# Editing an antibody Fv against a HicA family toxin

The binder covers a surface where a loop of the target runs beside a helical patch offering hydrophobic side chains, exposed backbone and scattered charges. The target is a bacterial HicA family toxin from a type II toxin-antitoxin system.

Target sequence: MMIPKNLSGPELLKILAPFGYEVVRQKGSHIRIKTNRNGSHSETIPNHKPLREGTLHKILKNIADHFGMKKQDLEKLLFDNK

Starting heavy and light variable domains: VH: QVQLVQSGAEVKKPGSSVKVSCKASGGIVINYNISWVRQAPGQGLEWMGWIIPFARLTNYAQKFQGRVIITADESSNTAYMELNSLKSEDTAVYYCAKLPENREGEPPLGGSIQLDIWGQGTMVTVSS VL: DIVLTQTPLSLPVSLGDQASISCRSSQSLLDSDGNTYLHWYLQKPGQSPKLLIYKVSNRFSGVPDRFSGSGSGTDFTLKISRVEAEDLGVYFCSQRDEDYRLTFGAGTKLELK

In silico complex, binder last:
């Protein structure tokens, strides 16, 4: 399970679209996204390239927790190479 | 409020298969984490597995790996549990249950797998 | 798999009594994220189980405050301060592990003397 190098906030948002995340607000250098799958969950994604590694892992952890899956399984679903 | 309505009771012979349905009303099944739990007569609860349908991600208890298939169908708003190679010890009430929906603006319930809404149960009897 | 051992298996009470139910796990339930994913359910006769307590001590919505949960590590307790008729049934503890797999205790039947 490999996380792409140089992942940007907008690129992460596209990858999260199958999980139902859509932009609900953009304020300066931050993008607020929200899903309505399994109830409601919102995250704030920095509009940076690359996303800081610690920030990316925290966002992924929060998303995995929302859906009740292990973070490593979420990473595989989002970033798996074929 | 979401309700989970299960298919009716079944009587099966050993060696056959059963497929129990779990239809959501007041919600969309593909958006949930759905677990299947069984209870043999007079016994405790035994978790069989869960599915996150939109991700096509399943997790099965080791005891049932290779015999259980959990699926969901978006168009019918229904989750399914299929148990193969039935034995008499598979006689039980089978429940579907879902993770609580998280509330807008609040932190998630800490990633816990909790089962707040349960179906009414489906009795499966395996006898010759 | 993590084994949950409940005691007692049967707990006879009179209405108005305090009741205490124990759940012990085969290993620490302290997750690497610092949380403990230990839950309690009640199954009334002829009904599906209902969630009472999540993450050791948090009452689920609509659960009366006479129910309380406590514990850490491997030892957990559910207490009922004043047993009412609607509290009768079988109580199960449950946990989820770091692989998001669940196990249940064998249950404790709360019943009238």
């Amino acid at each position: 399970m490999m996380i792409p190098k140089n992942l940007s906030g907008p690129e992460l948002l596209k990858i999260l679209a199958p999980f139902g995340y859509e932009v609900v607000r953009q304020k300066g250098s931050h993008i607020r996204i929200k899903t309505n799958r399994n109830g409601s969950h919102s995250e704030t994604i920095p509009n940076h390239k690359p996303l800081r590694e610690g920030t990316l892992h925290k966002i992924l952890k929060n998303i995995a927790d929302h859906f009740g899956m292990k973070k490593q399984d979420l990473e595989k679903l989002l970033f798996d190479n074929k | 409020q979401v309700q989970l309505v299960q298919s009716g009771a079944e009587v099966k012979k050993p060696g056959s298969s059963v497929k129990v349905s779990c239809k959501a009303s007041g919600g969309i099944v593909i958006n949930y984490n759905i677990s299947w739990v069984r209870q043999a007569p007079g016994q405790g609860l035994e978790w069989m597995g869960w599915i996150i349908p939109f991700a096509r991600l399943t997790n099965y208890a080791q005891k049932f790996q290779g015999r259980v298939i959990i699926t969901a169908d978006e168009s019918s708003n229904t989750a399914y549990m299929e148990l193969n190679s039935l034995k008499s010890e598979d006689t039980a009430v089978y429940y579907c249950a879902k993770l609580p929906e998280n509330r807008e603006g609040e932190p998630p319930l800490g990633g816990s797998i909790q089962l707040d809404i349960w179906g009414q149960g489906t009795m499966v009897t395996v006898s010759s | 798999d993590i084994v949950l051992t409940q005691t007692p298996l049967s707990l006879p009470v009179s209405l108005g009594d305090q009741a205490s139910i124990s759940c012990r796990s085969s290993q620490s339930l302290l997750d690497s994220d610092g949380n403990t994913y230990l839950h309690w359910y009640l199954q009334k006769p002829g009904q599906s189980p209902k969630l009472l307590i999540y993450k050791v001590s948090n009452r689920f919505s609509g659960v009366p405050d006479r129910f309380s949960g406590s514990g850490s590590g491997t030892d957990f307790t559910l207490k009922i301060s004043r047993v009412e008729a609607e509290d009768l049934g079988v109580y199960f503890c449950s946990q989820r592990d770091e692989d998001y797999r669940l196990t249940f205790g064998a249950g404790t039947k709360l019943e009238l003397k």

Numbering is sequential along each chain rather than by an antibody convention. At the start, the heavy chain meets the target's R37–S40 loop and the patch around F19 and H66–M69, while the light chain reaches K61, D65 and G68–K70. Each design is compared with the working design, the best so far. All structures and outcomes here are model predictions, plausible but untested by experiment.

## Heavy F54Y

Heavy F54Y is predicted to be strongly deleterious. In CDR-H2, F54 rests against target F19, R37 and F67, whereas the tyrosine design cannot be placed reliably on the target. The added hydroxyl may be hard to fit or satisfy in this largely hydrophobic spot. F54 stays.

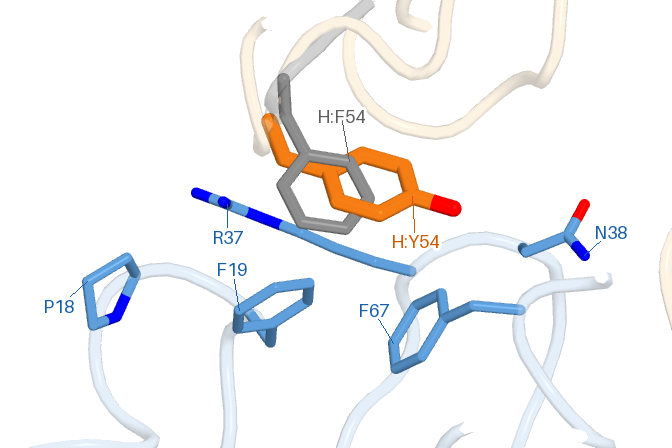
Heavy F54Y near target F19, R37 and F67, with the old side chain in gray, the new one in orange and target residues in blue. Only one of the repeated predictions is pictured each time, with dashes for its possible hydrogen bonds; some don't hold up in repeat predictions, and the text doesn't count them.

## Heavy I113L

Heavy I113L outperforms the starting design in silico. Both isomers lie against target G68 from CDR-H3, but leucine branches farther from the backbone and may fit better. Elsewhere, heavy N31 and E104 gain hydrogen bonds to target R37 and S42, heavy Y32 meets target N38, and heavy N33 loses its bond to the target's F67 backbone. L113 enters the working design.

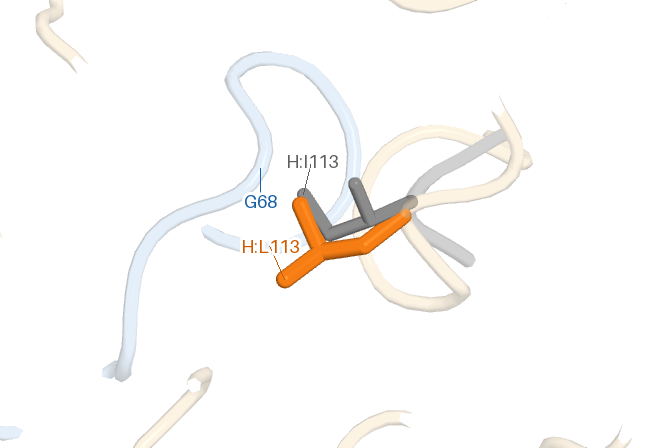
Heavy I113L beside target G68.

## Heavy G110A

With heavy G110A, the design underperforms in silico. G110 in CDR-H3 makes a backbone hydrogen bond with target D65, while alanine only grazes that region. The heavy N31 hydrogen bond to target R37 and the heavy Y32 contact with target N38 also go. The close approach probably depends on glycine's size or flexibility, and G110 is kept.

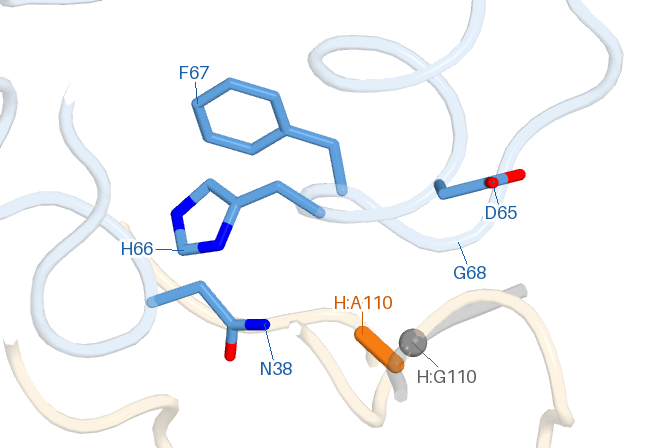
Heavy G110A with target N38 and D65–G68.

## Heavy L113S

Heavy L113S is predicted to be deleterious. Serine makes no lasting target contact where leucine covered G68. Heavy P108 also leaves target D65 and H66, and heavy Y32 leaves N38, although new contacts with target F67 appear. A small polar side chain seems unable to fill the space over G68, so L113 remains.

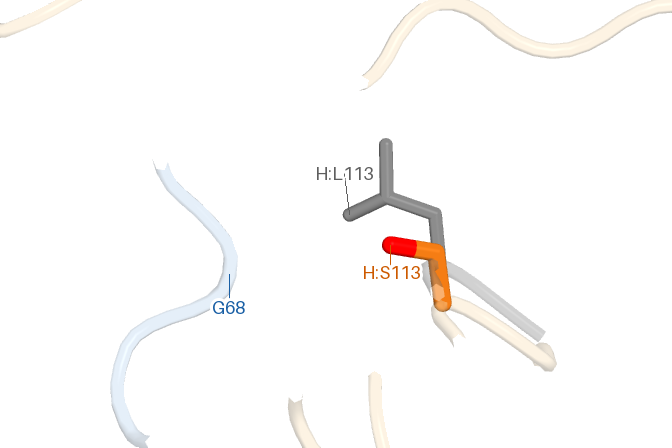
Heavy L113S next to target G68.

## Heavy N31D

Heavy N31D is predicted to be beneficial. In CDR-H1, asparagine hydrogen-bonds to target R37 and, through its backbone, to N38. Aspartate gives up the backbone bond but stays against R37 and forms a salt bridge with it. Charge pairing may contribute, though this comparison alone cannot establish the cause. The working design now carries D31 and L113.

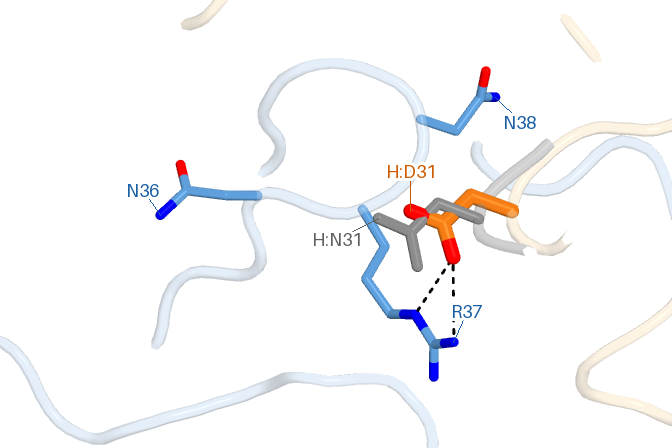
Heavy N31D alongside target N36, R37 and N38.

## Heavy L57S

Heavy L57S underperforms by a wide margin in silico. The CDR-H2 leucine lies across target M69 and L77, which serine scarcely reaches. Gains elsewhere, including heavy W50 against target M69, do not compensate. These hydrophobic residues appear to need a substantial nonpolar partner, and L57 is retained.

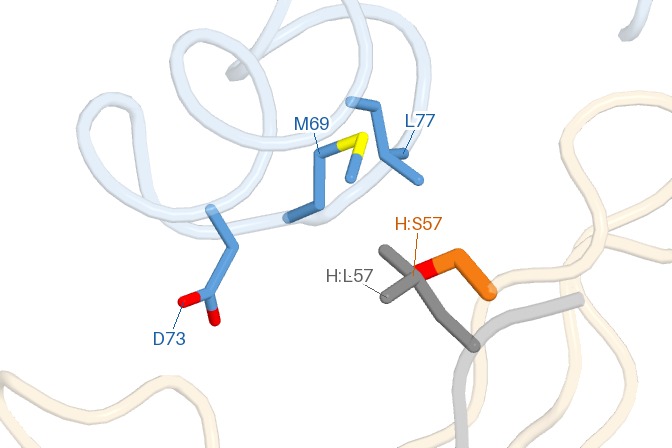
Heavy L57S facing target M69, D73 and L77.

## Heavy N33F

The prediction for heavy N33F is strongly deleterious. N33 in CDR-H1 hydrogen-bonds to the backbone of target G68, and with phenylalanine the model finds no dependable arrangement of the complex. A phenyl ring cannot supply that bond and may also crowd the site. N33 stays.

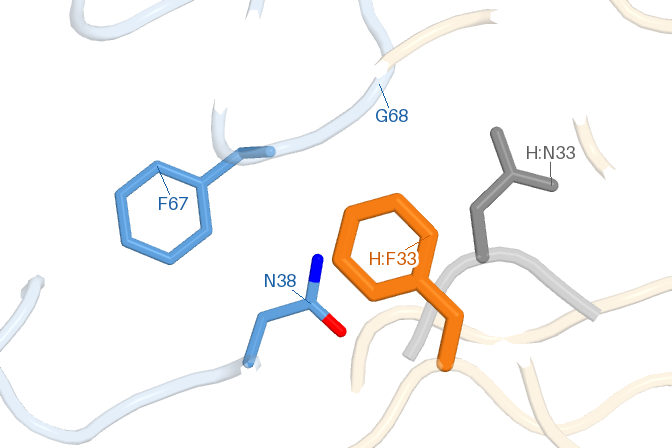
Heavy N33F near target N38, F67 and G68.

## Heavy N102G

Heavy N102G outperforms the working design in silico. This CDR-H3 residue loses its hydrogen bonds and packing with target H66, but keeps its backbone bond to S40 and adds one to N38. Heavy R103 now also pairs with the target's S40 backbone, and heavy E104 regains a salt bridge to target K34. Removing the side chain probably lets the two loops align more closely. G102 is carried forward with D31 and L113.

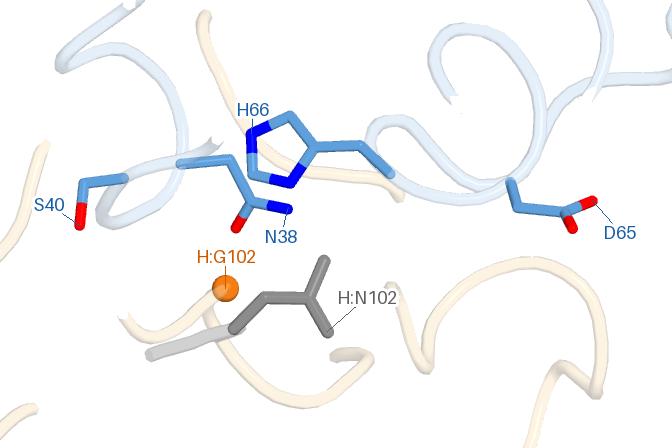
Heavy N102G with target N38, S40, D65 and H66.

## Heavy D31Y

Heavy D31Y is predicted to be neutral. Tyrosine still lies against target R37, but the salt bridge disappears, as does heavy F54's contact with R37. Negative charge therefore seems optional here, perhaps because an aromatic ring is another suitable partner for arginine. The working design keeps D31.

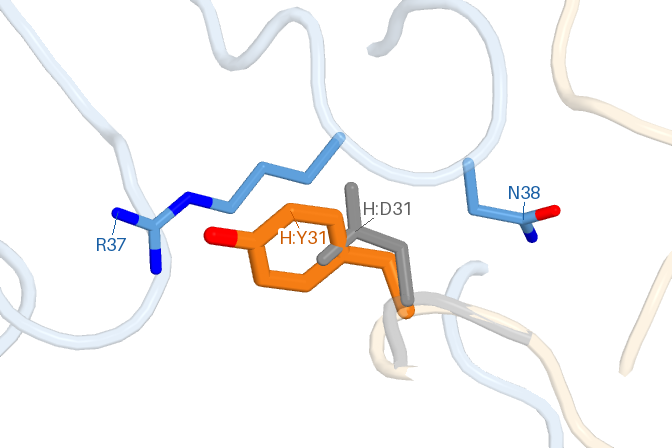
Heavy D31Y beside target R37 and N38.

## Light D99N

Light D99N performs on a par with the working design in silico. The CDR-L3 aspartate forms a salt bridge with target K70, while asparagine only brushes it. This charge pair apparently adds little, possibly because water competes for both partners. Light D99 remains.

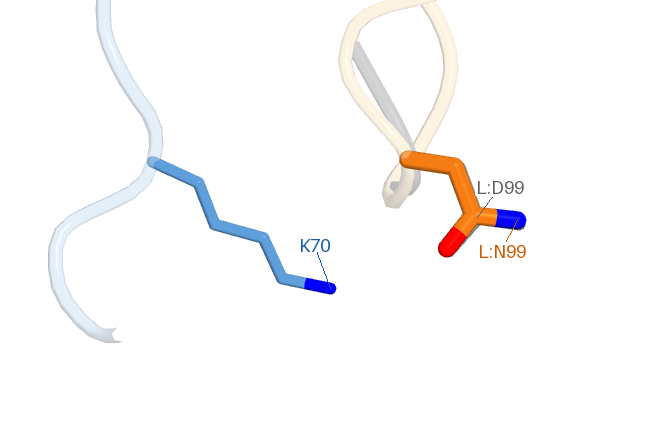
Light D99N near target K70.

## Light E98K

Reversing a charge with light E98K is predicted to be neutral. Both side chains at this CDR-L3 position have only marginal contact with target K70, probably too little for their charge to matter. The edit is not kept.

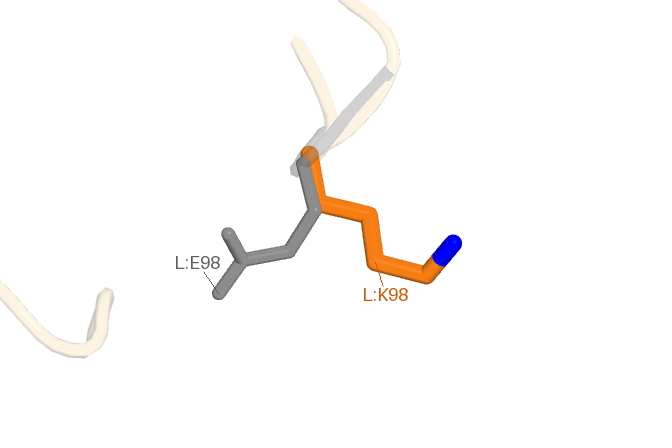
Light E98K, with no target residue close enough to be drawn.

## Heavy L57I

Heavy L57I leaves the in silico result essentially unchanged. Like leucine, isoleucine covers target M69 and L77. Taken with the serine design, this suggests that hydrophobic bulk matters here more than the exact branching. L57 stays.

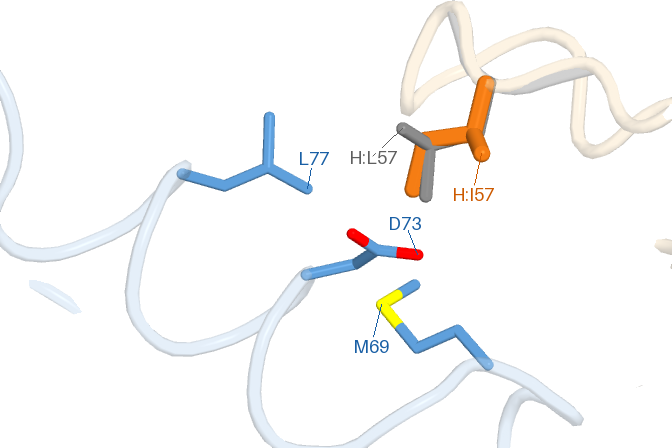
Heavy L57I facing target M69, D73 and L77.

## Heavy L109Y

For heavy L109Y, the predicted effect is neutral. Leucine and tyrosine alike only skim target D65, so this CDR-H3 side chain probably contributes little to the interface. The working design retains L109.

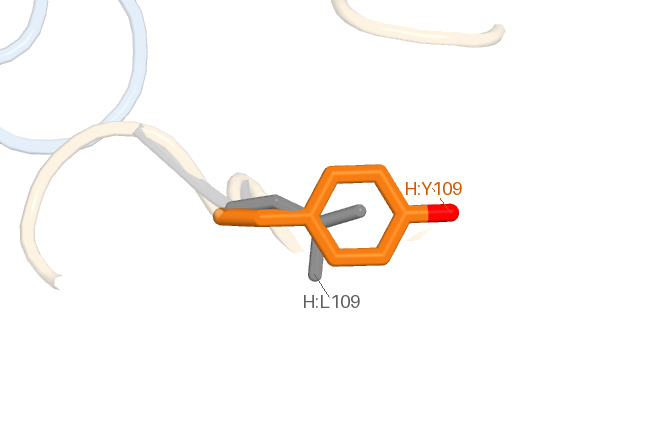
Heavy L109Y, with no target residue near enough to show.

## Heavy N33H

Heavy N33H matches the working design in silico. Histidine preserves the hydrogen bond to the target's G68 backbone, although heavy E104 loses a backbone bond to target S40. Since this ring is tolerated and phenylalanine is not, hydrogen-bonding ability is the likelier requirement, though histidine's smaller size may help. N33 is kept.

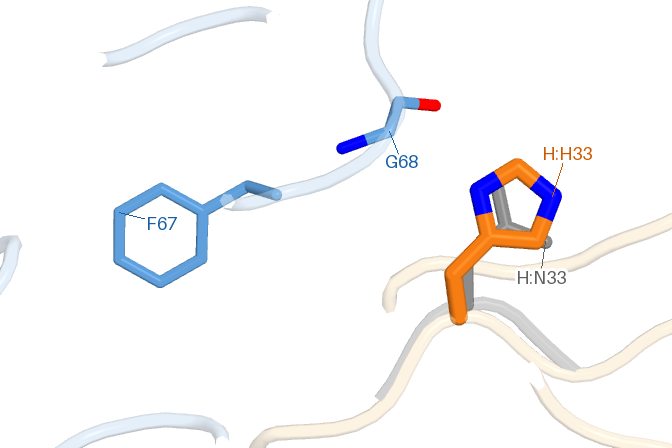
Heavy N33H next to target F67 and G68.

## Heavy L99F

Heavy L99F is predicted to be highly deleterious. This CDR-H3 leucine only lightly contacts target F67 and G68, and phenylalanine holds no persistent contact. The losses spread to heavy Y32 with target N38, heavy N33 with G68, and heavy E104 with S40. The larger ring may disturb how the binder's loops sit together. Heavy L99 remains.

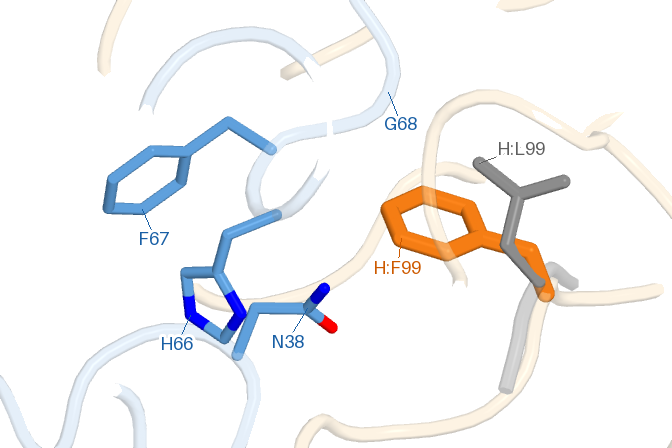
Heavy L99F with target N38, H66, F67 and G68.

## Heavy G102A

Heavy G102A underperforms in silico. Alanine keeps the backbone bonds to target N38 and S40, but heavy R103 and E104 lose theirs to S40, and E104 loses a salt bridge to target R32. A new contact between heavy P108 and target H41 does not make up for this. As with asparagine, a side chain here seems to hinder the neighboring residues' approach. G102 stays.

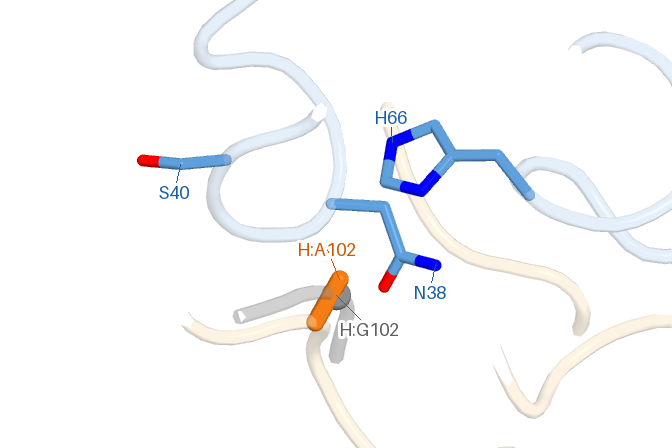
Heavy G102A near target N38, S40 and H66.

## The final design

The best design is heavy N31D + N102G + I113L, with the light chain unchanged. It far outperforms the starting design in silico, and its interface is modelled with confidence.

Final sequences: VH: QVQLVQSGAEVKKPGSSVKVSCKASGGIVIDYNISWVRQAPGQGLEWMGWIIPFARLTNYAQKFQGRVIITADESSNTAYMELNSLKSEDTAVYYCAKLPEGREGEPPLGGSLQLDIWGQGTMVTVSS VL: DIVLTQTPLSLPVSLGDQASISCRSSQSLLDSDGNTYLHWYLQKPGQSPKLLIYKVSNRFSGVPDRFSGSGSGTDFTLKISRVEAEDLGVYFCSQRDEDYRLTFGAGTKLELK

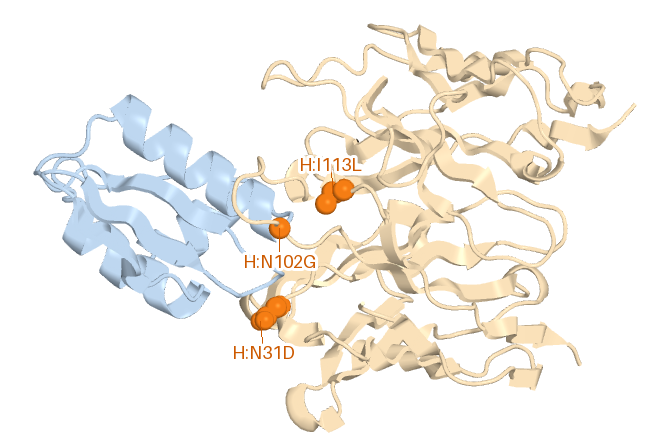
The whole final complex, with the target in pale blue, the binder in pale orange and side chains that differ from the start as orange spheres.

## What this target wants from a binder

The predictions favor nonpolar cover for the target's helical patch: phenylalanine at heavy 54 against F19 and F67, leucine or isoleucine at heavy 57 over M69 and L77, and leucine at heavy 113 over G68. The G68 backbone also calls for a hydrogen-bonding side chain at heavy 33, either asparagine or histidine.

Along CDR-H3, they favor glycine at heavy 102 and 110, where the binder's backbone pairs with target N38, S40 and D65. Heavy E104 reaches target R32 and K34, and light D33 and Y100 meet K61 and G68–K70, but these positions are untested by edits. Target R37 accepts aspartate or tyrosine at heavy 31, and the substitutions at light 98, light 99 and heavy 109 matter little.

The predictions argue against tyrosine at heavy 54, serine at heavy 57 or 113, phenylalanine at heavy 33 or 99, and even a methyl group on either of the glycines at heavy 102 and 110.